Designing a minibinder against a bacterial DUF1572 protein

The target is a bacterial DUF1572 domain-containing protein, or possibly one domain of it. Its site is largely helical, with a neighboring loop and strands, and mixes charged, aromatic and aliphatic side chains.

Target sequence: MDVGNEYLRIVLERFKSVKILGDKTLNQLSEEEIHWNYNSQSNSVAIIVKHLSGNMTSRWSDFLTSDGEKNDRNRDEEFIDDIATKAELITVWEKGWNVLIDTLTDLKEQDLLKKITIRGESHFVLEAIERQMAHYAYHVGQIVYIGKQLKDSEWESLSIPKGKSEDYLKEMLEKHQEK

Starting binder, 68 residues in three helices: MSQEDELYDSLERRYGPFIDGEYGDNGLELFAAFILGDDDMDPALAASAAAPTFALFALLINEYRRSR

Predicted starting complex, target first:
């Protein structure tokens, strides 16, 4: 097994794992909550989703053959909250992730050391993948944090519940033993 | 020069200054701002999200330097 193929398998799983955290958070939010923001310096979940989807579409469409900053991208529009419904928000969310996931699924290990450009600056494919993982993890972290603030006692934990680290460890050890 | 050597040379030139402390204590935060490229970022969250990438690039650069 070549390390390049294993890298592509693992990184796709990493992106999907980050997406799932966002999925679970968005599913908990009401029609009103997706538009909430704390102050003028913060973005709503709806705006963050628009920005993520715009970025993903721009970076990953025709990935190996076009610049990662498409001429028709309107980045400023991404920060205008014009999402009408939660159903529309989910459509926008899924659109960006589908472009990314389809692109990564089609990459071959031989592509990892090829070069692409982003705003004219040359990057290795491997480098570009790792940079975008950081970017999307950042924004999904924002979404989760906002969701926890809004839901408070109604928040459904996405990981180890607060104060339950030892219980989780015991559960996982038992799960991976015989029986 | 192999493609792997070109990768290491590119990473060193582009990211070496952040790793070598040329930006002082703010190296990780400035690295995060550089690679994420978003306006008005939350510095601590951005740094936390970028830390694995920073560590990976630092490891690759330092191993490359050691092998020379």

All structures here are computed, and every effect on binding is a prediction, not a measurement. Mutations are always in the binder, and each mutant is compared with the parent, the best design so far.

1. What happens with T53I and F57I together? In helix 3, T53 hydrogen-bonds to the backbone of target E130, and F57 lies against target E127 and E130. The predicted effect is strongly negative, with no reliable bound arrangement. Isoleucine offers neither threonine's hydroxyl nor phenylalanine's flat ring, and either loss could be responsible.

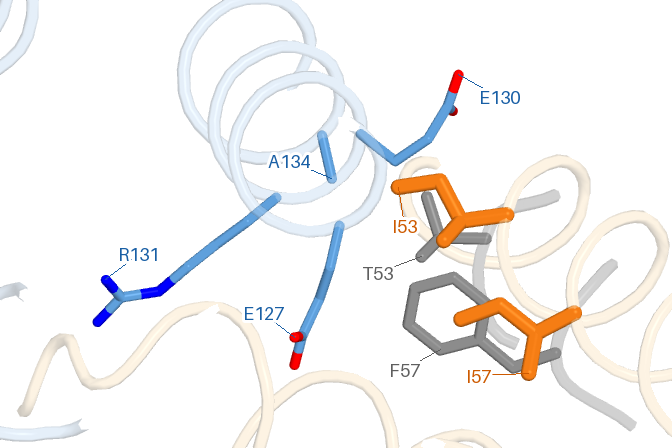
T53I and F57I near target E127, E130, R131 and A134, with old side chains gray, new ones orange and target residues blue. Only one of the repeated predictions is pictured each time, with dashes for its possible hydrogen bonds; the text goes by what most predictions agree on, which may be fewer bonds.

2. What does I35W do? I35, in helix 2, rests against target R131 and hydrogen-bonds to it through the binder's backbone. Here the predicted effect is negative, and the model cannot place the binder with confidence. Tryptophan's double ring may be too large for this spot.

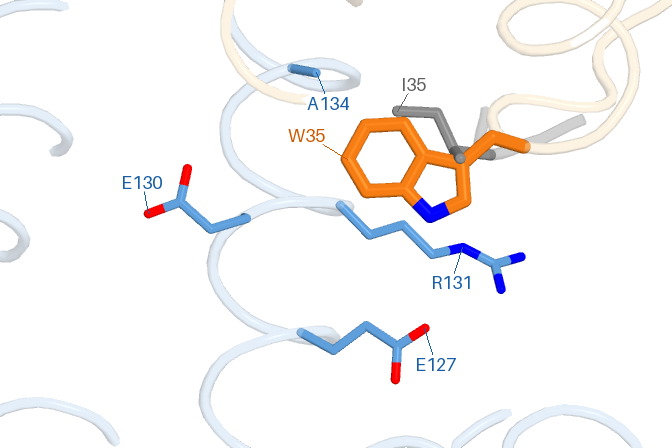
I35W beside target E127, E130, R131 and A134.

3. How do M41L and L45R fare? Loop residue M41 touches target Y138, while L45 in helix 3 touches target Y138 and Q142. Their predicted effect is positive, and this mutant becomes the parent. Both new residues meet Y138, and R45 trades Q142 for target Y145. Arginine's long chain and flat, charged tip may suit these aromatic rings, though neither mutation is tested alone. The gain comes despite binder D39 losing its salt bridge to target R75 and binder D42 no longer packing against Y138.

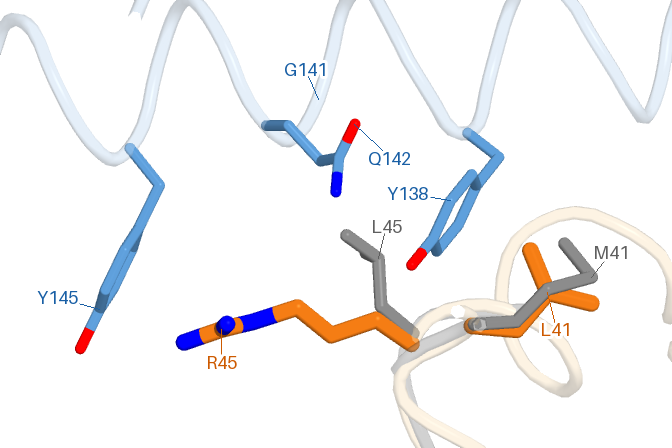
M41L and L45R with target Y138, G141, Q142 and Y145.

4. What about Y15D with L36F? Y15, in helix 1, hydrogen-bonds to target E127 and R131, and L36, in helix 2, nestles against target A134, H135 and Y138. The pair has a strongly negative predicted effect and yields no dependable complex. Aspartate may be too short for tyrosine's bonds and repelled by E127, or phenylalanine may crowd the target helix.

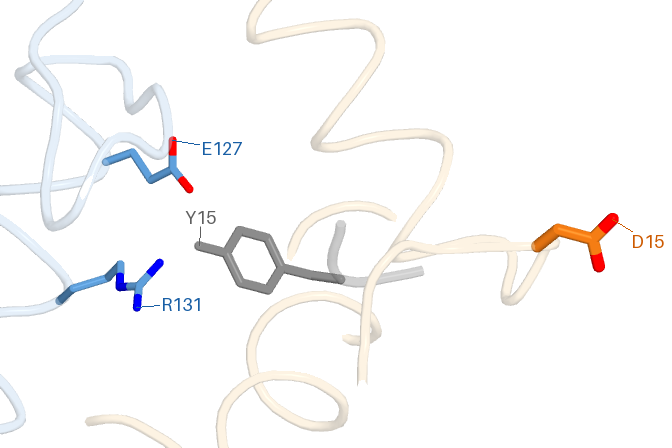
Y15D, overlaid on the parent's pose, near target E127 and R131.

5. What follows from E6P? E6, in helix 1, only grazes target K115 and F124. The predicted effect is negative. P6 makes no lasting target contact, and binder Q3 loses touch with target L113. Proline lacks the backbone hydrogen that a helix uses for bonding, so it probably disturbs the start of helix 1.

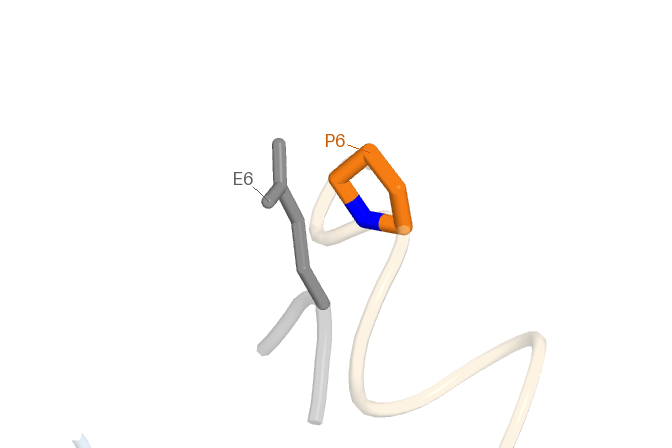
E6P, with the parent laid onto the mutant's pose and no target residue close enough to draw.

6. And I35V? In the current parent, I35 simply leans on target R131. The predicted effect is neutral, and the parent stays. Valine keeps that contact with one carbon fewer, suggesting that a compact, branched side chain is enough.

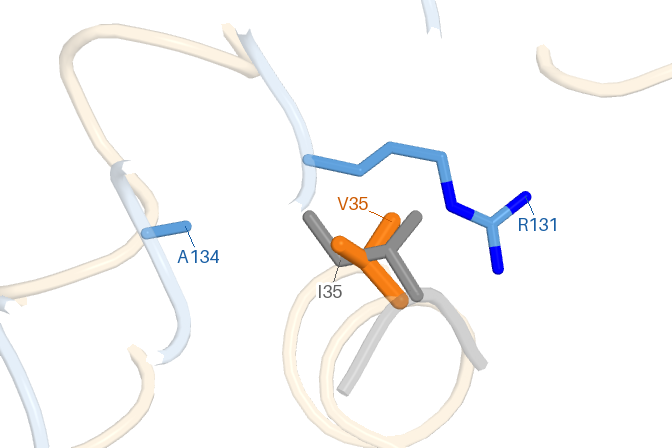
I35V next to target R131 and A134.

7. What comes of pairing Q3L with T53F? Q3 touches target L113, and T53 both contacts target E130 and bonds to its backbone. The predicted effect is strongly negative, and the binder finds no convincing position. Both mutants that replace T53 remove its hydroxyl, which hints that the bond matters, but each carries a second mutation.

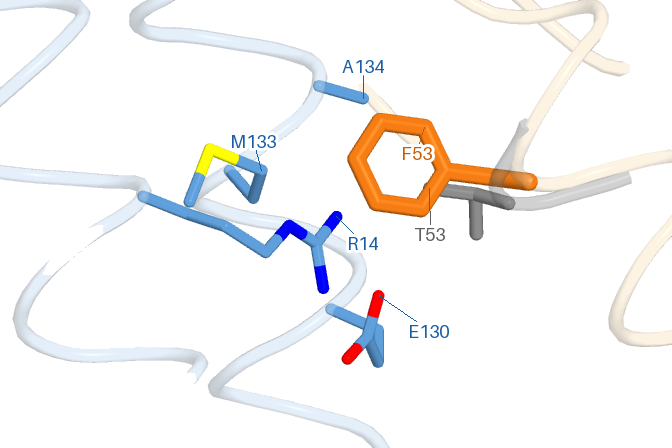
T53F, overlaid on the parent's pose, among the target's R14, E130, M133 and A134.

8. What does one more carbon do in D38E? Loop residue D38 hydrogen-bonds to target H51, H135 and H139, forms a salt bridge with target R75, and packs against H135. A positive effect is predicted, making this the new parent. E38 keeps all those interactions and also packs against H51. The longer chain may seat the carboxylate more comfortably among the histidines and arginine.

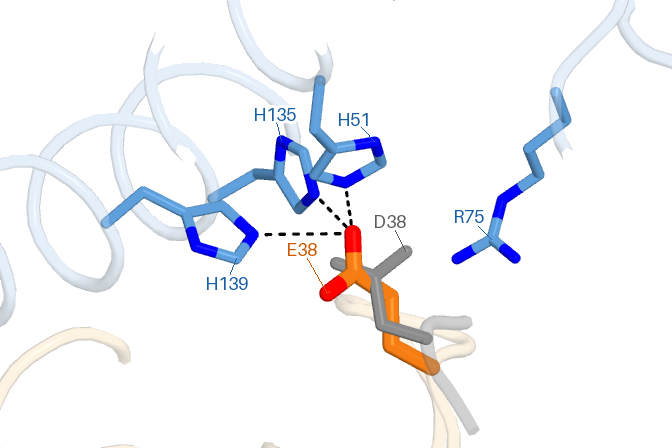
D38E with target H51, R75, H135 and H139.

9. How does L36M compare? L36 sits against target A134, H135 and Y138. For this swap the predicted effect is negative. Methionine touches the same three residues, while binder I35 regains its backbone bond to target R131 and binder A49 loses contact with target A137. These shifts do not clearly explain the result, though branched leucine may fit better than flexible methionine.

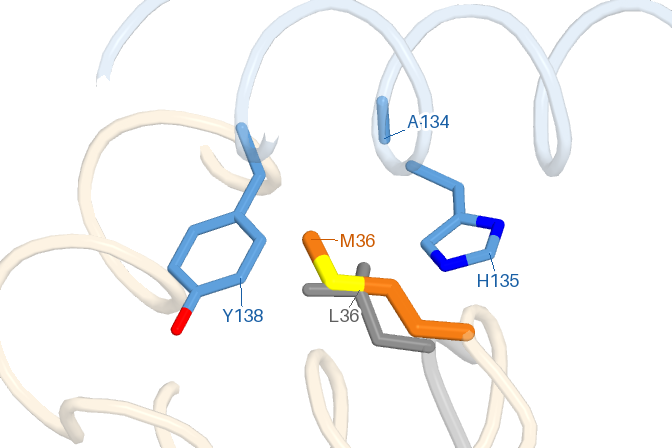
L36M against target A134, H135 and Y138.

10. What is the consequence of A50K? A50, in helix 3, just brushes target A134. The predicted effect is strongly negative, with no trustworthy binding geometry. A light contact need not mean spare room: the helices may approach too closely for lysine, and burying its charge could add to the cost.

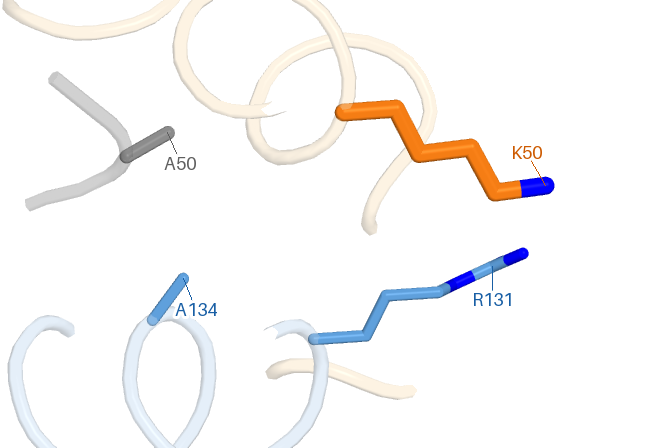
A50K, overlaid on the parent's pose, near target R131 and A134.

11. What if L7W accompanies E38N? L7, in helix 1, contacts target L113 and F124, while E38 engages the three target histidines and R75. Together they have a negative predicted effect. W7 extends its contacts to target L126 and E127. Binder Q3 gains a hydrogen bond to the L113 backbone and binder R14 one to target H123, although binder L11 loses E127. Meanwhile, the shorter, uncharged N38 only skims R75. The lost polar network is the likelier cause, but tryptophan's own effect is not isolated.

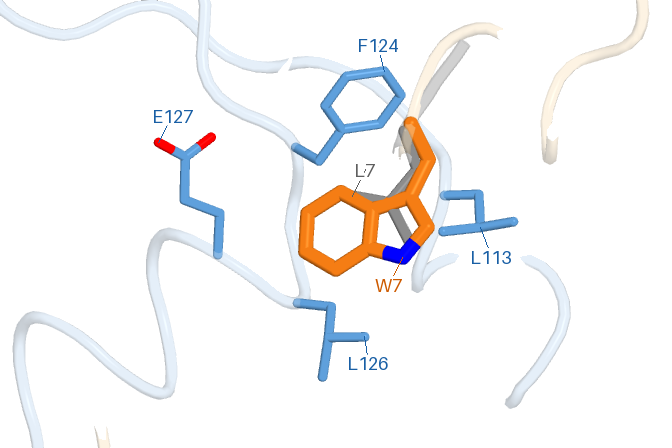
L7W with target L113, F124, L126 and E127.

12. What does A50M give? Again the starting point is alanine's faint contact with target A134. The predicted effect is strongly negative, and no bound position emerges with confidence. Since uncharged methionine fares as poorly as lysine, size is the more probable problem.

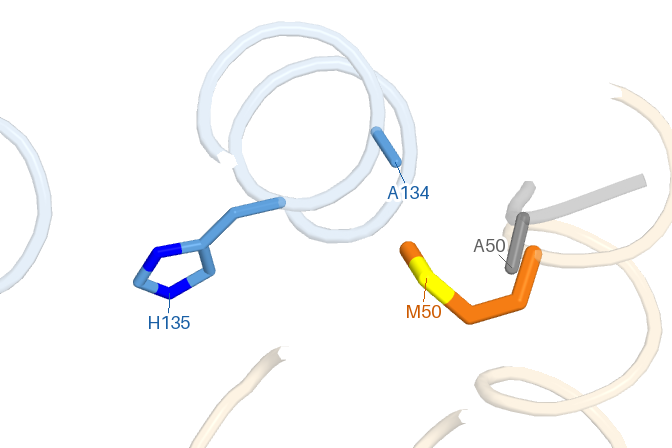
A50M beside target A134 and H135.

13. How do R14Q and Y15K act together? R14, in helix 1, forms salt bridges with target E121 and E127 and bonds to the backbone of target S122, while lying near the like charge of target R131. Y15 bonds to E127 and R131. Their predicted effect is strongly negative, leaving the docking uncertain. Two adjacent sets of polar contacts are probably disrupted at once.

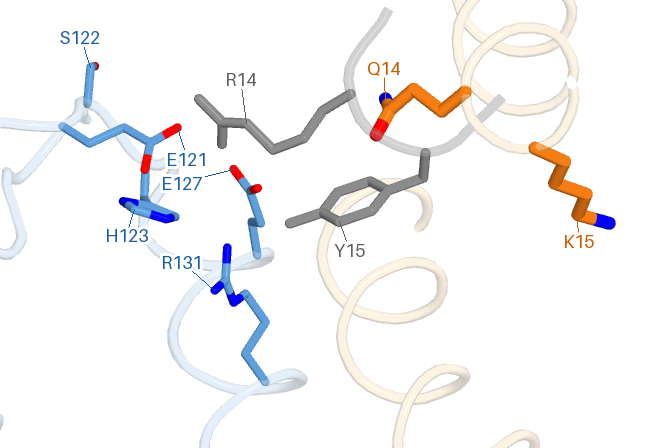
R14Q and Y15K, overlaid on the parent's pose, with target E121, S122, H123, E127 and R131.

14. What happens when I35Y joins R45M? I35 contacts target R131, and R45 lies along target Y138 and Y145. The prediction is a strongly negative effect, without a credible complex. Tyrosine may crowd position 35, as tryptophan seems to, but losing the arginine could also contribute.

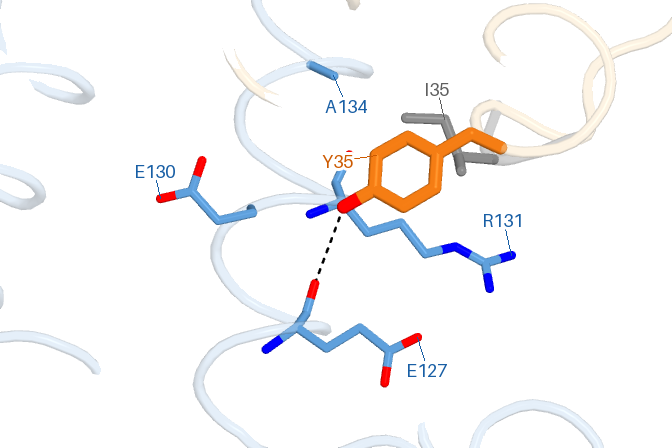
I35Y near target E127, E130, R131 and A134.

15. What does R14Q do alone? R14 ties together target E121, E127 and the S122 backbone. The predicted effect is negative, though less so than with Y15K added. Q14 retains only a hydrogen bond to E127. The salt bridges apparently outweigh any repulsion from target R131, and the comparison suggests that Y15K carries a further cost.

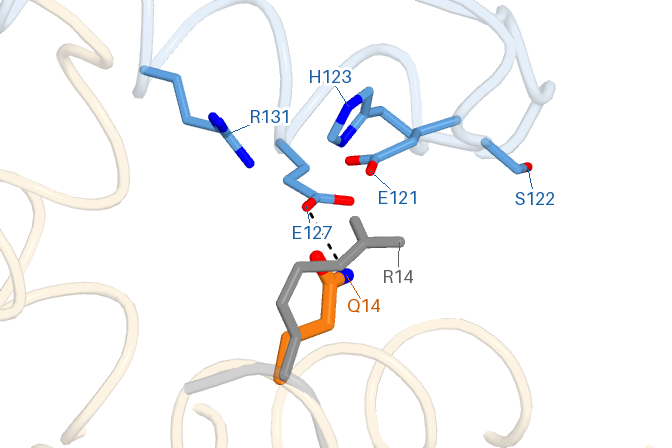
R14Q with target E121, S122, H123, E127 and R131.

16. What about L7F with L30A? L7 touches target L113 and F124, whereas L30, in helix 2, has no consistent target contact. The predicted effect is positive, and the mutant replaces the parent. F7 adds target L126, and the bonds from binder Q3 to the L113 backbone and from binder R14 to target H123 appear, as they do with W7. A30 stays clear of the target. A ring filling the hydrophobic patch is a plausible explanation, although L30A could help indirectly.

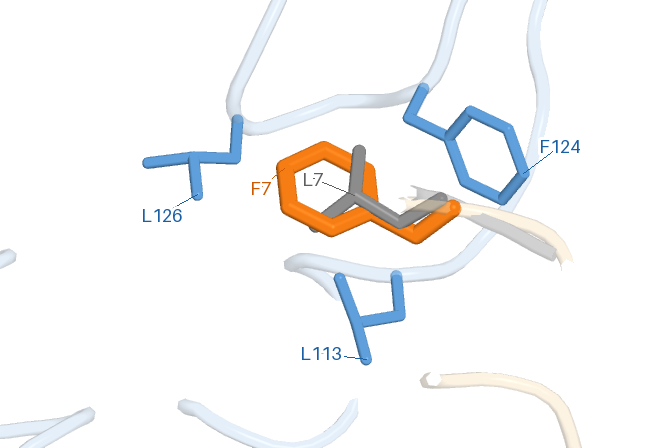
L7F against target L113, F124 and L126.

This last mutant is the best design overall. It carries L7F, L30A, D38E, M41L and L45R, has a confidently modeled interface, and is predicted to be far better than the start.

Final binder: MSQEDEFYDSLERRYGPFIDGEYGDNGLEAFAAFILGEDDLDPARAASAAAPTFALFALLINEYRRSR

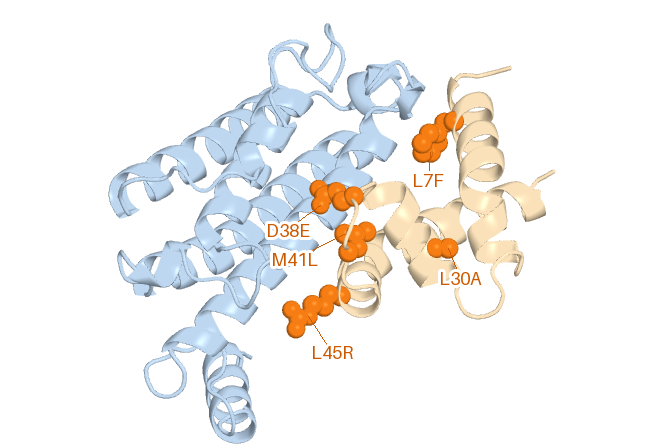
The final complex, with the target pale blue, the binder pale orange and the side chains changed from the start shown as orange spheres.

What does this target want from a binder? On helix 1, the predictions favor arginine at 14 for target E121 and E127, tyrosine at 15 for target E127 and R131, and probably phenylalanine at 7 for target L113, F124 and L126. On helix 2 they favor isoleucine or valine at 35 and leucine at 36. Position 38 does best with glutamate, facing target H51, R75, H135 and H139.

Leucine at 41 and arginine at 45 are favored as a pair around target Y138 and Y145. Alanine suits position 50, and T53 and F57 are worth keeping against target E130, though they are changed only in double mutants. The predictions argue against proline at 6, large rings at 35, long side chains at 50, and removing the charge at 14 or, probably, at 38.